Q: The target is a bacterial SMI1/KNR4 family protein, and the binder is a nanobody. How does the starting design sit on it? Residue numbers simply count along each chain as shown.
Target sequence: MRVLEKVFNLRKFDLNDDVLVRVSDYFDEKSKDYNGFTLDEEEIRPLCNFVAQIESVDLASSSYVCTYGYEITNSKGEKSIYADALWIDTMLPISKIEELIEENGVVEPSYISCVGHSDEYGNGKVWIIDHEENNPYIIEMIDRDKINQMIILYWD
Starting design: QVQLQESGGGLVQAGGSLRLSCTTSGLRLFKWTISWFRQAPGEEREFVGAIRVLRGTTDYADSVKGRFTISRDNAKNTFYLQMNSLKTEDTAVYYCAATLRFLPPTVENIHYWGQGTQVTVSS

Computed backbone of the complex, before any changes:
């Protein structure tokens, strides 16, 4: 059972909120039919390798796909959770992130910055969808300073 | 509570200029596209132009390209529509609108609308 599908069957999120999902959960093989990222499938592997490399260099890091908290329906009636950004909680500077992007052959992001720079006028909540086994739960991130220091990578 | 509030409408002679403002509140702006629409009497709302807040890129309807410019107040939640070389056919109620940045800014996709401001261009 896909964890994200369980959550979205039970809850709607405010469109102004950001709904984070761990990169490993979003791109998990069992979930790939339900999760739709802006990059093509062959571009996802370099992205996942890049995330794994960040985690190896910064063991305290956490990497998330930032979803809109919003199911889209394609012309065939298939539902998916669209996303076009990563949010990365890391101590690495942006210059190191850019280096790792190049080393792993990741499609160059259209935008890289701290979340706080990109969100200066909003009060939306930030949620993390997580799980134990197959049981989903939702955590609100309330530390605005920590949220604002995360690095956003965005692709058009 | 999300709010979009337009201002700056009024009466202007053809060939003149007018600047509309849209003040936003409650939006995480970089997530959104801010757009302008207009509605003349007896017609449907039509797209005028848009700005993708995160990238700052703009797009315009063919009928206003070169005459209208969208900009953002530096470090503020206010957006402007500068209208130059106005024509009588630009007469309409002008609306500020917001849609999620991955959706095209069509009437069907707008998540938030302002209340509108009247622009009247006299000959």
């Amino acid at each position: 059972m896909r964890v994200l599908e369980k959550v979205f069957n039970l809850r709607k999120f405010d469109l102004n909120d950001d709904v984070l999902v761990r990169v490993s959960d979003y791109f998990d093989e069992k979930s790939k039919d339900y999760n739709g990222f802006t990059l093509d499938e062959e571009e996802i592997r370099p992205l996942c390798n890049f995330v794994a490399q960040i985690e190896s260099v910064d063991l305290a890091s956490s990497s998330y796909v930032c979803t809109y908290g919003y199911e889209i329906t394609n012309s065939k009636g298939e539902k998916s959770i669209y996303a076009d950004a990563l949010w990365i909680d890391t101590m690495l500077p942006i210059s190191k992130i850019e280096e790792l992007i190049e080393e792993n052959g990741v499609v160059e992001p259209s935008y890289i910055s701290c979340v706080g720079h990109s969100d200066e006028y909003g009060n939306g909540k930030v949620w993390i969808i997580d799980h134990e086994e197959n049981n989903p739960y939702i955590i609100e991130m309330i530390d605005r300073d920590k949220i604002n220091q995360m690095i956003i990578l965005y692709w058009d | 509570q999300v709010q979009l509030q337009e201002s700056g409408g009024g009466l202007v002679q053809a060939g003149g200029s007018l600047r509309l403002s849209c003040t936003t509140s409650g939006l995480r702006l970089f997530k959104w596209t801010i757009s302008w629409f207009r509605q003349a009497p007896g017609e449907e709302r039509e797209f005028v132009g848009a700005i993708r807040v995160l990238r700052g890129t703009t797009d315009y309807a063919d009928s206003v390209k070169g005459r209208f410019t969208i900009s953002r107040d530096n470090a503020k939640n206010t957006f402007y529509l500068q209208m130059n070389s106005l024509k009588t056919e630009d007469t309409a109620v002008y609306y500020c609108a917001a849609t999620l940045r991955f959706l095209p800014p069509t009437v069907e996709n707008i998540h938030y609308w302002g209340q509108g401001t009247q622009v009247t261009v006299s000959s």

A: All three binding loops touch the target, with some help from the framework. In CDR1, the binder's Arg28 and Lys31 meet an acidic patch that includes the target's Asp18 and Asp119, while Trp32 lies against Leu15 and Asn16. In CDR2, Leu54 rests on Tyr111 and Tyr154, and Arg52 and Arg55 pair with Asp156. In CDR3, Phe102 sits among Tyr68, Tyr70, Ile72 and Tyr82, beside an Arg101 that pairs with Asp84. The structures here, and the effects read from them at the interface, are computed predictions, not measurements.

Q: Trial 1 puts phenylalanine in place of Trp32, in CDR1. How does it compare with the starting design?

A: It ranks about level, so the working design stays as it is. Trp32 packs on the target's Leu15 and hydrogen-bonds to Asn16; Phe32 makes only slight contact with either. Phenylalanine keeps an aromatic ring but cannot hydrogen-bond through its side chain, and that loss appears to cost little here.

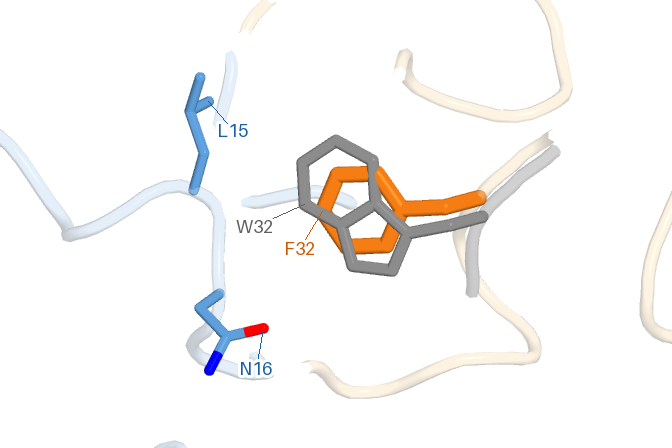
Phenylalanine in place of Trp32, with the old side chain in gray, the new one in orange and the target's Leu15 and Asn16 in blue. Dashes in these pictures mark polar contacts in a single prediction; some don't hold up in repeat predictions, and the text doesn't count them.

Q: Trial 2 makes two mutations in CDR3: phenylalanine in place of Leu100 and tyrosine in place of Phe102. What do they do together?

A: The pair is computed to be neutral, and neither mutation is kept. Leu100 touches Tyr68, whereas Phe100 reaches Leu15, Tyr68 and Tyr70. Tyr102 gives up packing on Tyr70 and Ile72 but gains a hydrogen bond to Tyr70. Gains and losses may roughly cancel, though the trial cannot separate the two mutations.

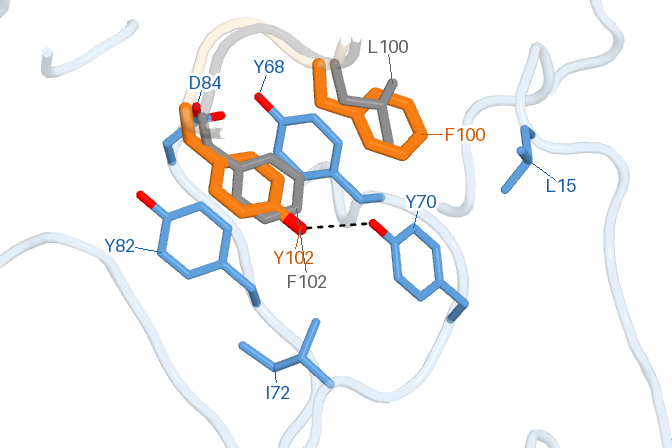
Phenylalanine in place of Leu100 and tyrosine in place of Phe102, shown with the target's Leu15, Tyr68, Tyr70, Ile72, Tyr82 and Asp84.

Q: Trial 3 swaps one greasy side chain for another of the same size: isoleucine in place of Leu29, in CDR1. Does the shape matter?

A: Here it ranks worse, and Leu29 stays. In the working design Leu29 packs on the target's Tyr121. The prediction for the variant is too uncertain to show what replaces that contact, so the cause remains open.

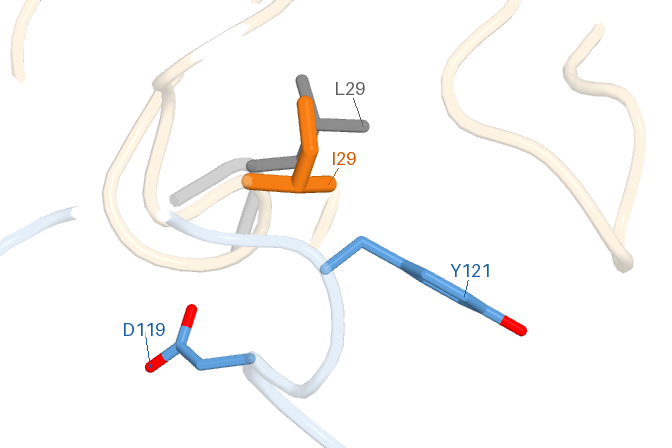
Isoleucine in place of Leu29, shown with the target's Asp119 and Tyr121.

Q: Trial 4 puts valine in place of Leu27, also in CDR1. What follows?

A: This variant ranks far worse, and the working design is unchanged. Leu27's listed contact is between backbones, with the target's Gly122, so side-chain contacts do not explain the drop. Valine is shorter and may fill its surroundings less well, but the variant's placement is not reliable enough to check.

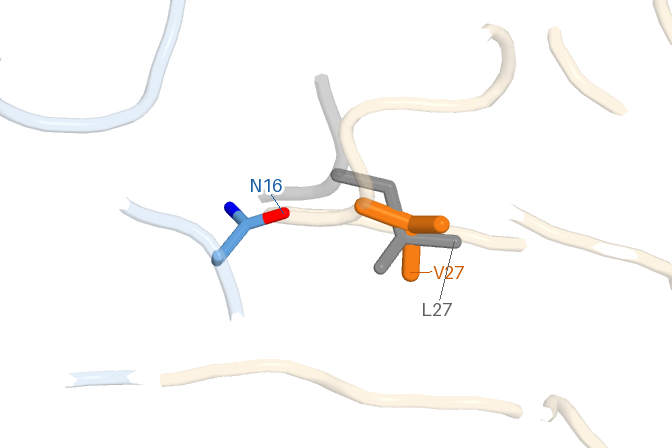
Valine in place of Leu27, shown with the target's Asn16.

Q: Trial 5 spans two loops: tyrosine in place of Leu54 in CDR2 and tryptophan in place of Phe102 in CDR3. How does that pair fare?

A: It is predicted to bind much more weakly, so both original residues remain. Leu54 packs on Tyr111 and Tyr154, and Phe102 on Tyr68, Tyr70, Ile72 and Tyr82. Both replacements are bulkier, so crowding is a possible reason. No dependable variant pose is available to test that, and the blame cannot be divided.

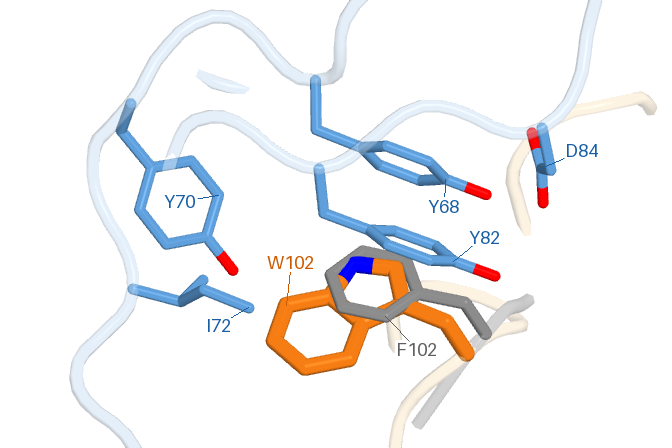
Tryptophan in place of Phe102, from the paired trial, shown with the target's Tyr68, Tyr70, Ile72, Tyr82 and Asp84.

Q: Trial 6 returns to CDR1 with lysine in place of Trp32. Can a long, charged chain do the job there?

A: The mutation is computed to be strongly unfavorable, and Trp32 stays. Tryptophan offers an aromatic surface to Leu15 and a hydrogen bond to Asn16. Lysine has no ring, which may be why it suits this spot poorly, although the variant's own contacts cannot be read with confidence.

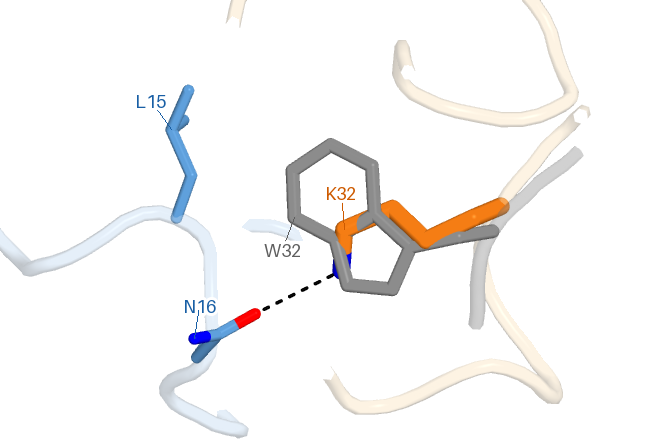
Lysine in place of Trp32, shown with the target's Leu15 and Asn16.

Q: Trial 7 tests leucine in place of Phe102, in CDR3. Is being greasy enough?

A: Apparently not: the variant ranks far worse, and Phe102 is retained. That residue sits among Tyr68, Tyr70, Ile72 and Tyr82 on the target. Leucine is hydrophobic but lacks the aromatic ring, a likely loss beside so many tyrosines. The new contacts themselves are not confidently predicted.

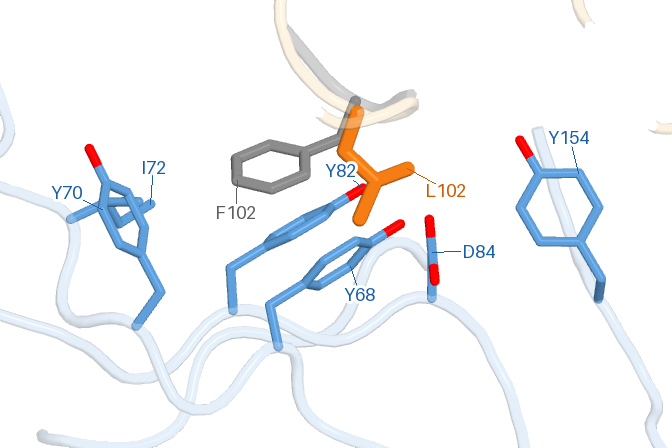
Leucine in place of Phe102, laid onto the earlier design's pose, with the target's Tyr68, Tyr70, Ile72, Tyr82, Asp84 and Tyr154.

Q: Trial 8 changes two CDR1 neighbors: arginine in place of Leu27 and serine in place of Arg28. What is the result?

A: The pair is predicted to bind far more weakly, and neither mutation is carried forward. Arg28 forms salt bridges with the target's Asp18 and Asp119, though it also lies near the like-charged Arg144. Serine is uncharged and cannot form those salt bridges, one plausible cost. The change at Leu27 may matter as much or more, and the uncertain pose does not settle it.

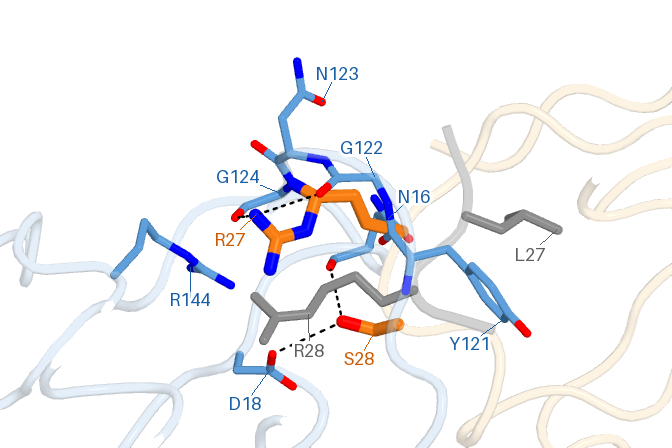
Arginine in place of Leu27 and serine in place of Arg28, shown with the target's Asn16, Asp18, Tyr121, Gly122, Asn123, Gly124 and Arg144.

Q: Trial 9 combines tyrosine in place of Phe30, in CDR1, with glutamine in place of Leu54, in CDR2. Where does it land?

A: It ranks worse, and the working design holds. Phe30 packs on Ser118, and Leu54 on Tyr111 and Tyr154. Both mutations add polarity where the original side chains are purely hydrophobic, which may weaken the packing. Which one matters more is unknown, and the variant's contacts are unclear.

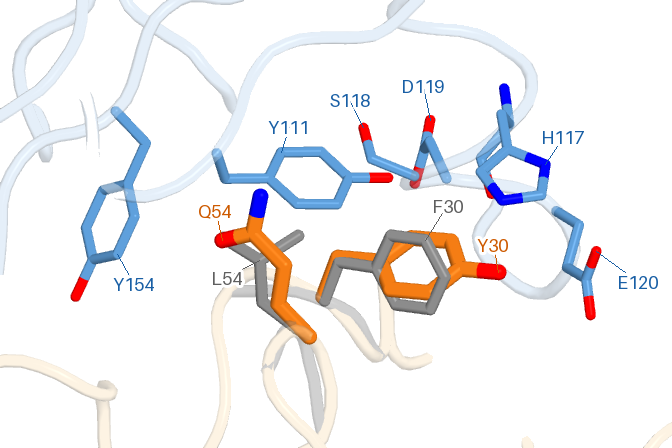
Tyrosine in place of Phe30 and glutamine in place of Leu54, laid onto the earlier design's pose, with the target's Tyr111, His117, Ser118, Asp119, Glu120 and Tyr154.

Q: Trial 10 removes two positive charges: asparagine in place of Arg28, in CDR1, and valine in place of Arg55, in CDR2. What does that do?

A: The pair ranks better and becomes the working design, with Asn28 and Val55 carried forward. Asn28 loses the salt bridges to Asp18 and Asp119 but hydrogen-bonds to Asp18 and to the backbone of Asn16, and packs on Asn16 and Tyr121. Val55 gives up a salt bridge with Asp156 and packs on Tyr154. Moving a positive charge away from the target's Arg144 may help, but the two mutations' shares cannot be separated.

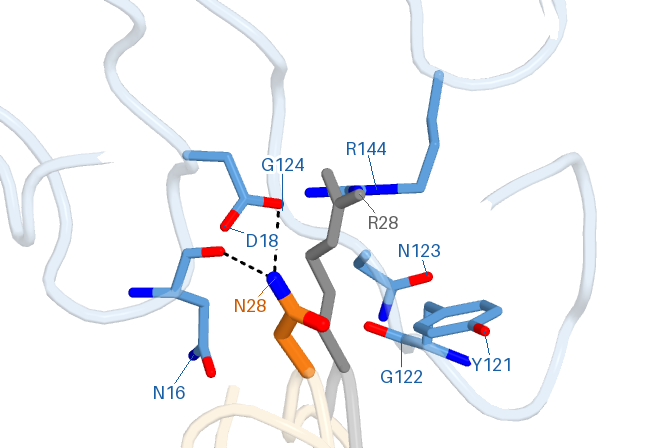
Asparagine in place of Arg28, from the paired trial, shown with the target's Asn16, Asp18, Tyr121, Gly122, Asn123, Gly124 and Arg144.

Q: Trial 11, on this new working design, puts glutamate in place of Lys31, in CDR1. How does reversing the charge turn out?

A: It is computed to be highly unfavorable, so Lys31 stays. The lysine side chain hydrogen-bonds to the backbone of Leu15 and Asp17 and packs on Tyr68. With Asp17 and Asp18 close by, a negative side chain would probably be repelled. The variant's pose is too doubtful to show where the glutamate goes.

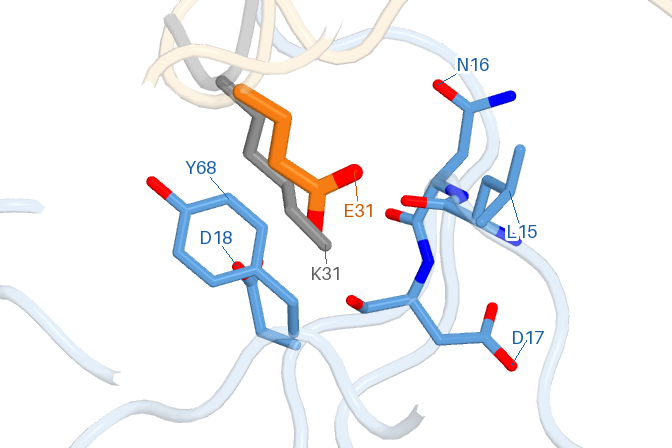
Glutamate in place of Lys31, laid onto the earlier design's pose, with the target's Leu15, Asn16, Asp17, Asp18 and Tyr68.

Q: Trial 12 places valine at two positions: in place of Gly26, in CDR1, and in place of Leu100, in CDR3. How does the pair compare?

A: It ranks worse, and both valines are dropped. Position 26 keeps its backbone hydrogen bond to Asn16. At position 100, leucine packs on Tyr68 and Tyr70, while the smaller valine touches only Tyr68. That lost reach may contribute, but a cost from Val26 cannot be excluded.

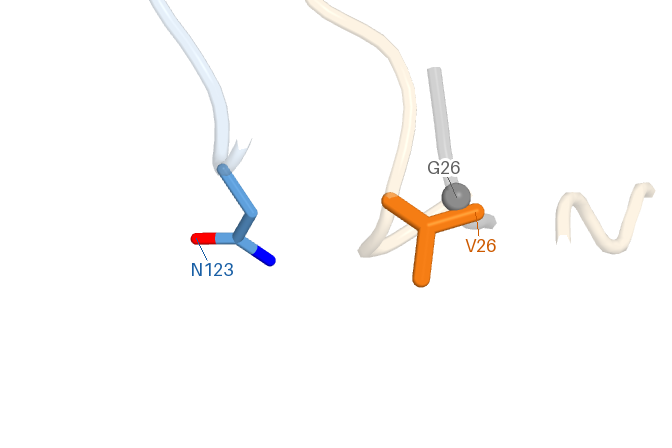
Valine in place of Gly26, from the paired trial, shown with the target's Asn123.

Q: Trial 13 puts glycine in place of Trp32, removing the side chain altogether. What happens?

A: The variant is predicted to bind more weakly, and Trp32 remains. Glycine keeps no steady contact with the target, so the packing on Leu15 and the hydrogen bond to Asn16 vanish. Arg101 also loses its hydrogen bond to Tyr68. Lys31 gains a salt bridge with Asp18, but this seems not to make up for the missing aromatic side chain.

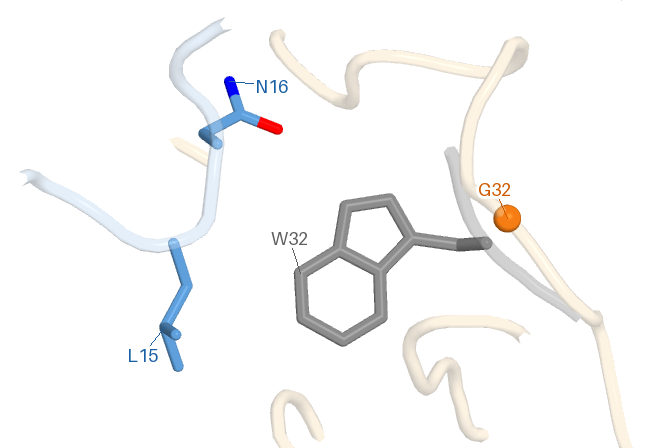
Glycine in place of Trp32, shown with the target's Leu15 and Asn16.

Q: Trial 14 brings back isoleucine in place of Leu29, this time beside Asn28 and Val55. Does the new setting matter?

A: It seems to: the mutation now ranks better, and Ile29 joins the working design. Leu29 makes only faint contact with Glu120 and Tyr121 in this setting, whereas Ile29 forms a backbone-to-backbone hydrogen bond with Glu120. Gly26 gains a similar bond with Asn123 but loses its bond to Asn16. The new backbone pairing may favor isoleucine here, though why the setting changes the result is not clear.

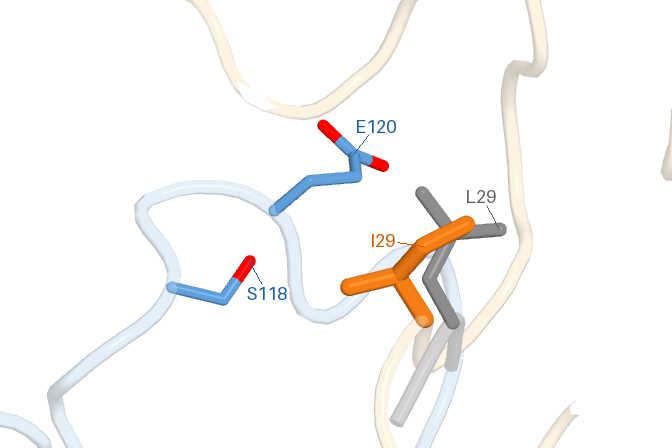
Isoleucine in place of Leu29, shown with the target's Ser118 and Glu120.

Q: Trial 15 puts histidine in place of Leu27. How does the working design take it?

A: Badly, by the predictions: it ranks far worse, and Leu27 is kept. His27 loses the backbone bond to Gly122 and only grazes Asn16, Glu120 and Asn123. The backbone bonds from Gly26 to Asn123 and from Ile29 to Glu120 disappear too, as does Trp32's packing on Asn16. A more polar side chain may be poorly suited to this position.

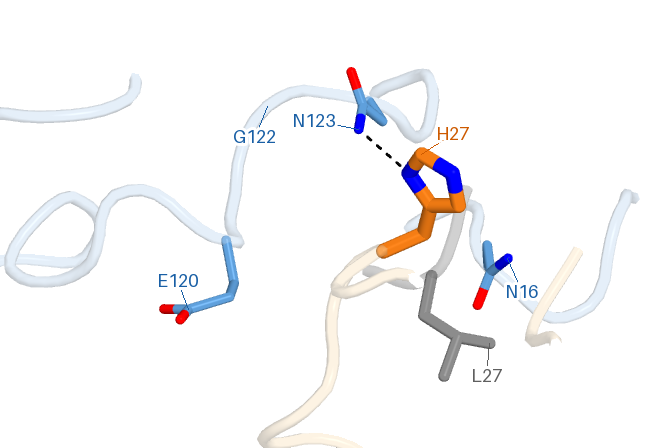
Histidine in place of Leu27, shown with the target's Asn16, Glu120, Gly122 and Asn123.

Q: Trial 16 puts tyrosine in place of Leu100, in CDR3. What does the larger aromatic side chain bring?

A: It brings more local contact, yet the variant ranks far worse and is not kept. Tyr100 still packs on Tyr68 and Tyr70, and adds packing on Leu15 and a hydrogen bond to that residue's backbone. Elsewhere, Leu27 loses its backbone bond to Gly122 and Trp32 its packing on Asn16. The contacts do not fully explain so large a drop; the bulkier side chain may disturb its surroundings.

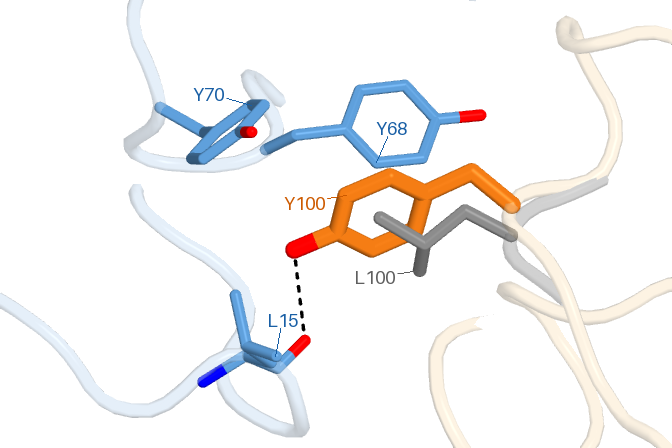
Tyrosine in place of Leu100, shown with the target's Leu15, Tyr68 and Tyr70.

Q: Trial 17 makes two more CDR3 mutations: phenylalanine in place of Arg101 and histidine in place of Tyr112. What do the predictions say?

A: Together they are computed to be unfavorable, and the working design stands. Arg101 hydrogen-bonds to Tyr68, pairs with Asp84 and packs on Tyr154; Phe101 keeps only the packing. Losing the positive charge opposite Asp84 is a likely cost. Tyr112 touches the target only lightly and His112 not steadily, but its share remains untested.

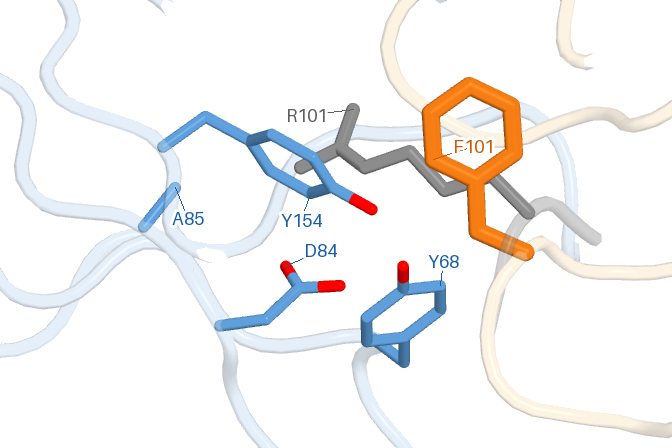
Phenylalanine in place of Arg101, from the paired trial, shown with the target's Tyr68, Asp84, Ala85 and Tyr154.

Q: Trial 18 revisits phenylalanine in place of Trp32, now with Asn28, Ile29 and Val55 present. How does it rank?

A: It ranks better, and Phe32 is carried forward. The new ring packs on Asn16 but gives up the packing on Leu15 and the side-chain hydrogen bond to Asn16. Gly26 regains a backbone bond to Asn16 and Lys31 packs on Asp17, while Leu27 loses its backbone bond to Gly122. A smaller aromatic ring may fit this altered loop better, but the mixed contacts do not prove it.

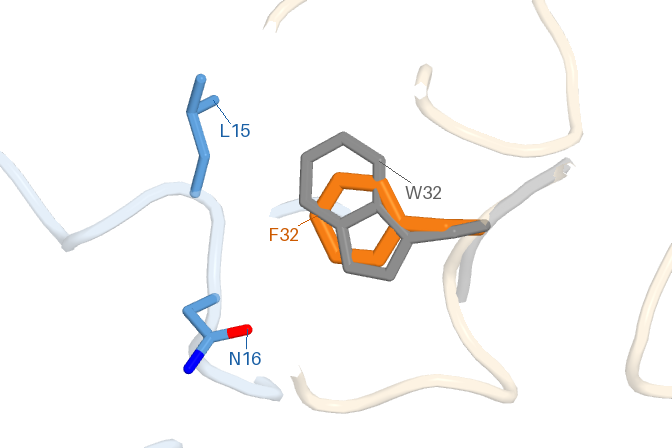
Phenylalanine in place of Trp32, shown with the target's Leu15 and Asn16.

Q: That was the last trial. Which design is the overall best?

A: It is the working design after trial 18, with Asn28, Ile29, Phe32 and Val55. It ranks far better than the starting design, and its interface is confidently predicted, though whether it truly binds is unknown.
Final design: QVQLQESGGGLVQAGGSLRLSCTTSGLNIFKFTISWFRQAPGEEREFVGAIRVLVGTTDYADSVKGRFTISRDNAKNTFYLQMNSLKTEDTAVYYCAATLRFLPPTVENIHYWGQGTQVTVSS

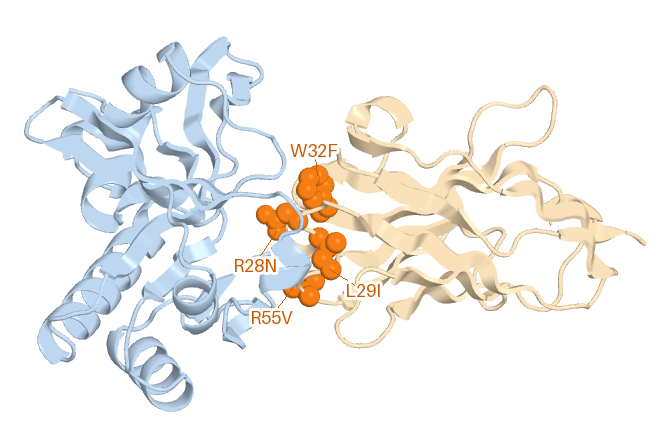
The whole final complex, with the target in pale blue, the binder in pale orange and the side chains that differ from the start as orange spheres.

Q: So what does this target want from a binder?

A: The predictions favor a hydrophobic and aromatic core ringed by well-placed polar and charged contacts. In CDR3, Phe102 suits the pocket of Tyr68, Ile72 and Tyr82. Leucine there is strongly disfavored, tyrosine was neutral alongside Phe100, and tryptophan failed only in a pair. Leu100 is best kept: tyrosine ranks far worse, and valine did poorly in a pair. Arg101 should keep its positive charge facing Asp84, though its replacement was tested only alongside another mutation.

In CDR1, position 32 calls for an aromatic side chain, with phenylalanine favored in the final setting and glycine and lysine both disfavored. Lys31 should stay positive near Asp17 and Asp18; glutamate is a poor choice. Leu27 tolerates neither valine nor histidine, for reasons its contacts leave unclear. Isoleucine at position 29 helps only in the later setting, so a mutation that fails once can merit another look.

In CDR2, a hydrophobic Leu54 against Tyr111 and Tyr154 looks sensible, although tyrosine and glutamine were tried there only in pairs. Asn28 and Val55 are favored together, with their separate effects unknown. They also suggest that more positive charge is not always better, even beside acidic residues. Arg52 with Asp156 and Arg72 with Glu120 form salt bridges in the final design; no trial changes either arginine, so keeping them is a cautious choice rather than a tested lesson.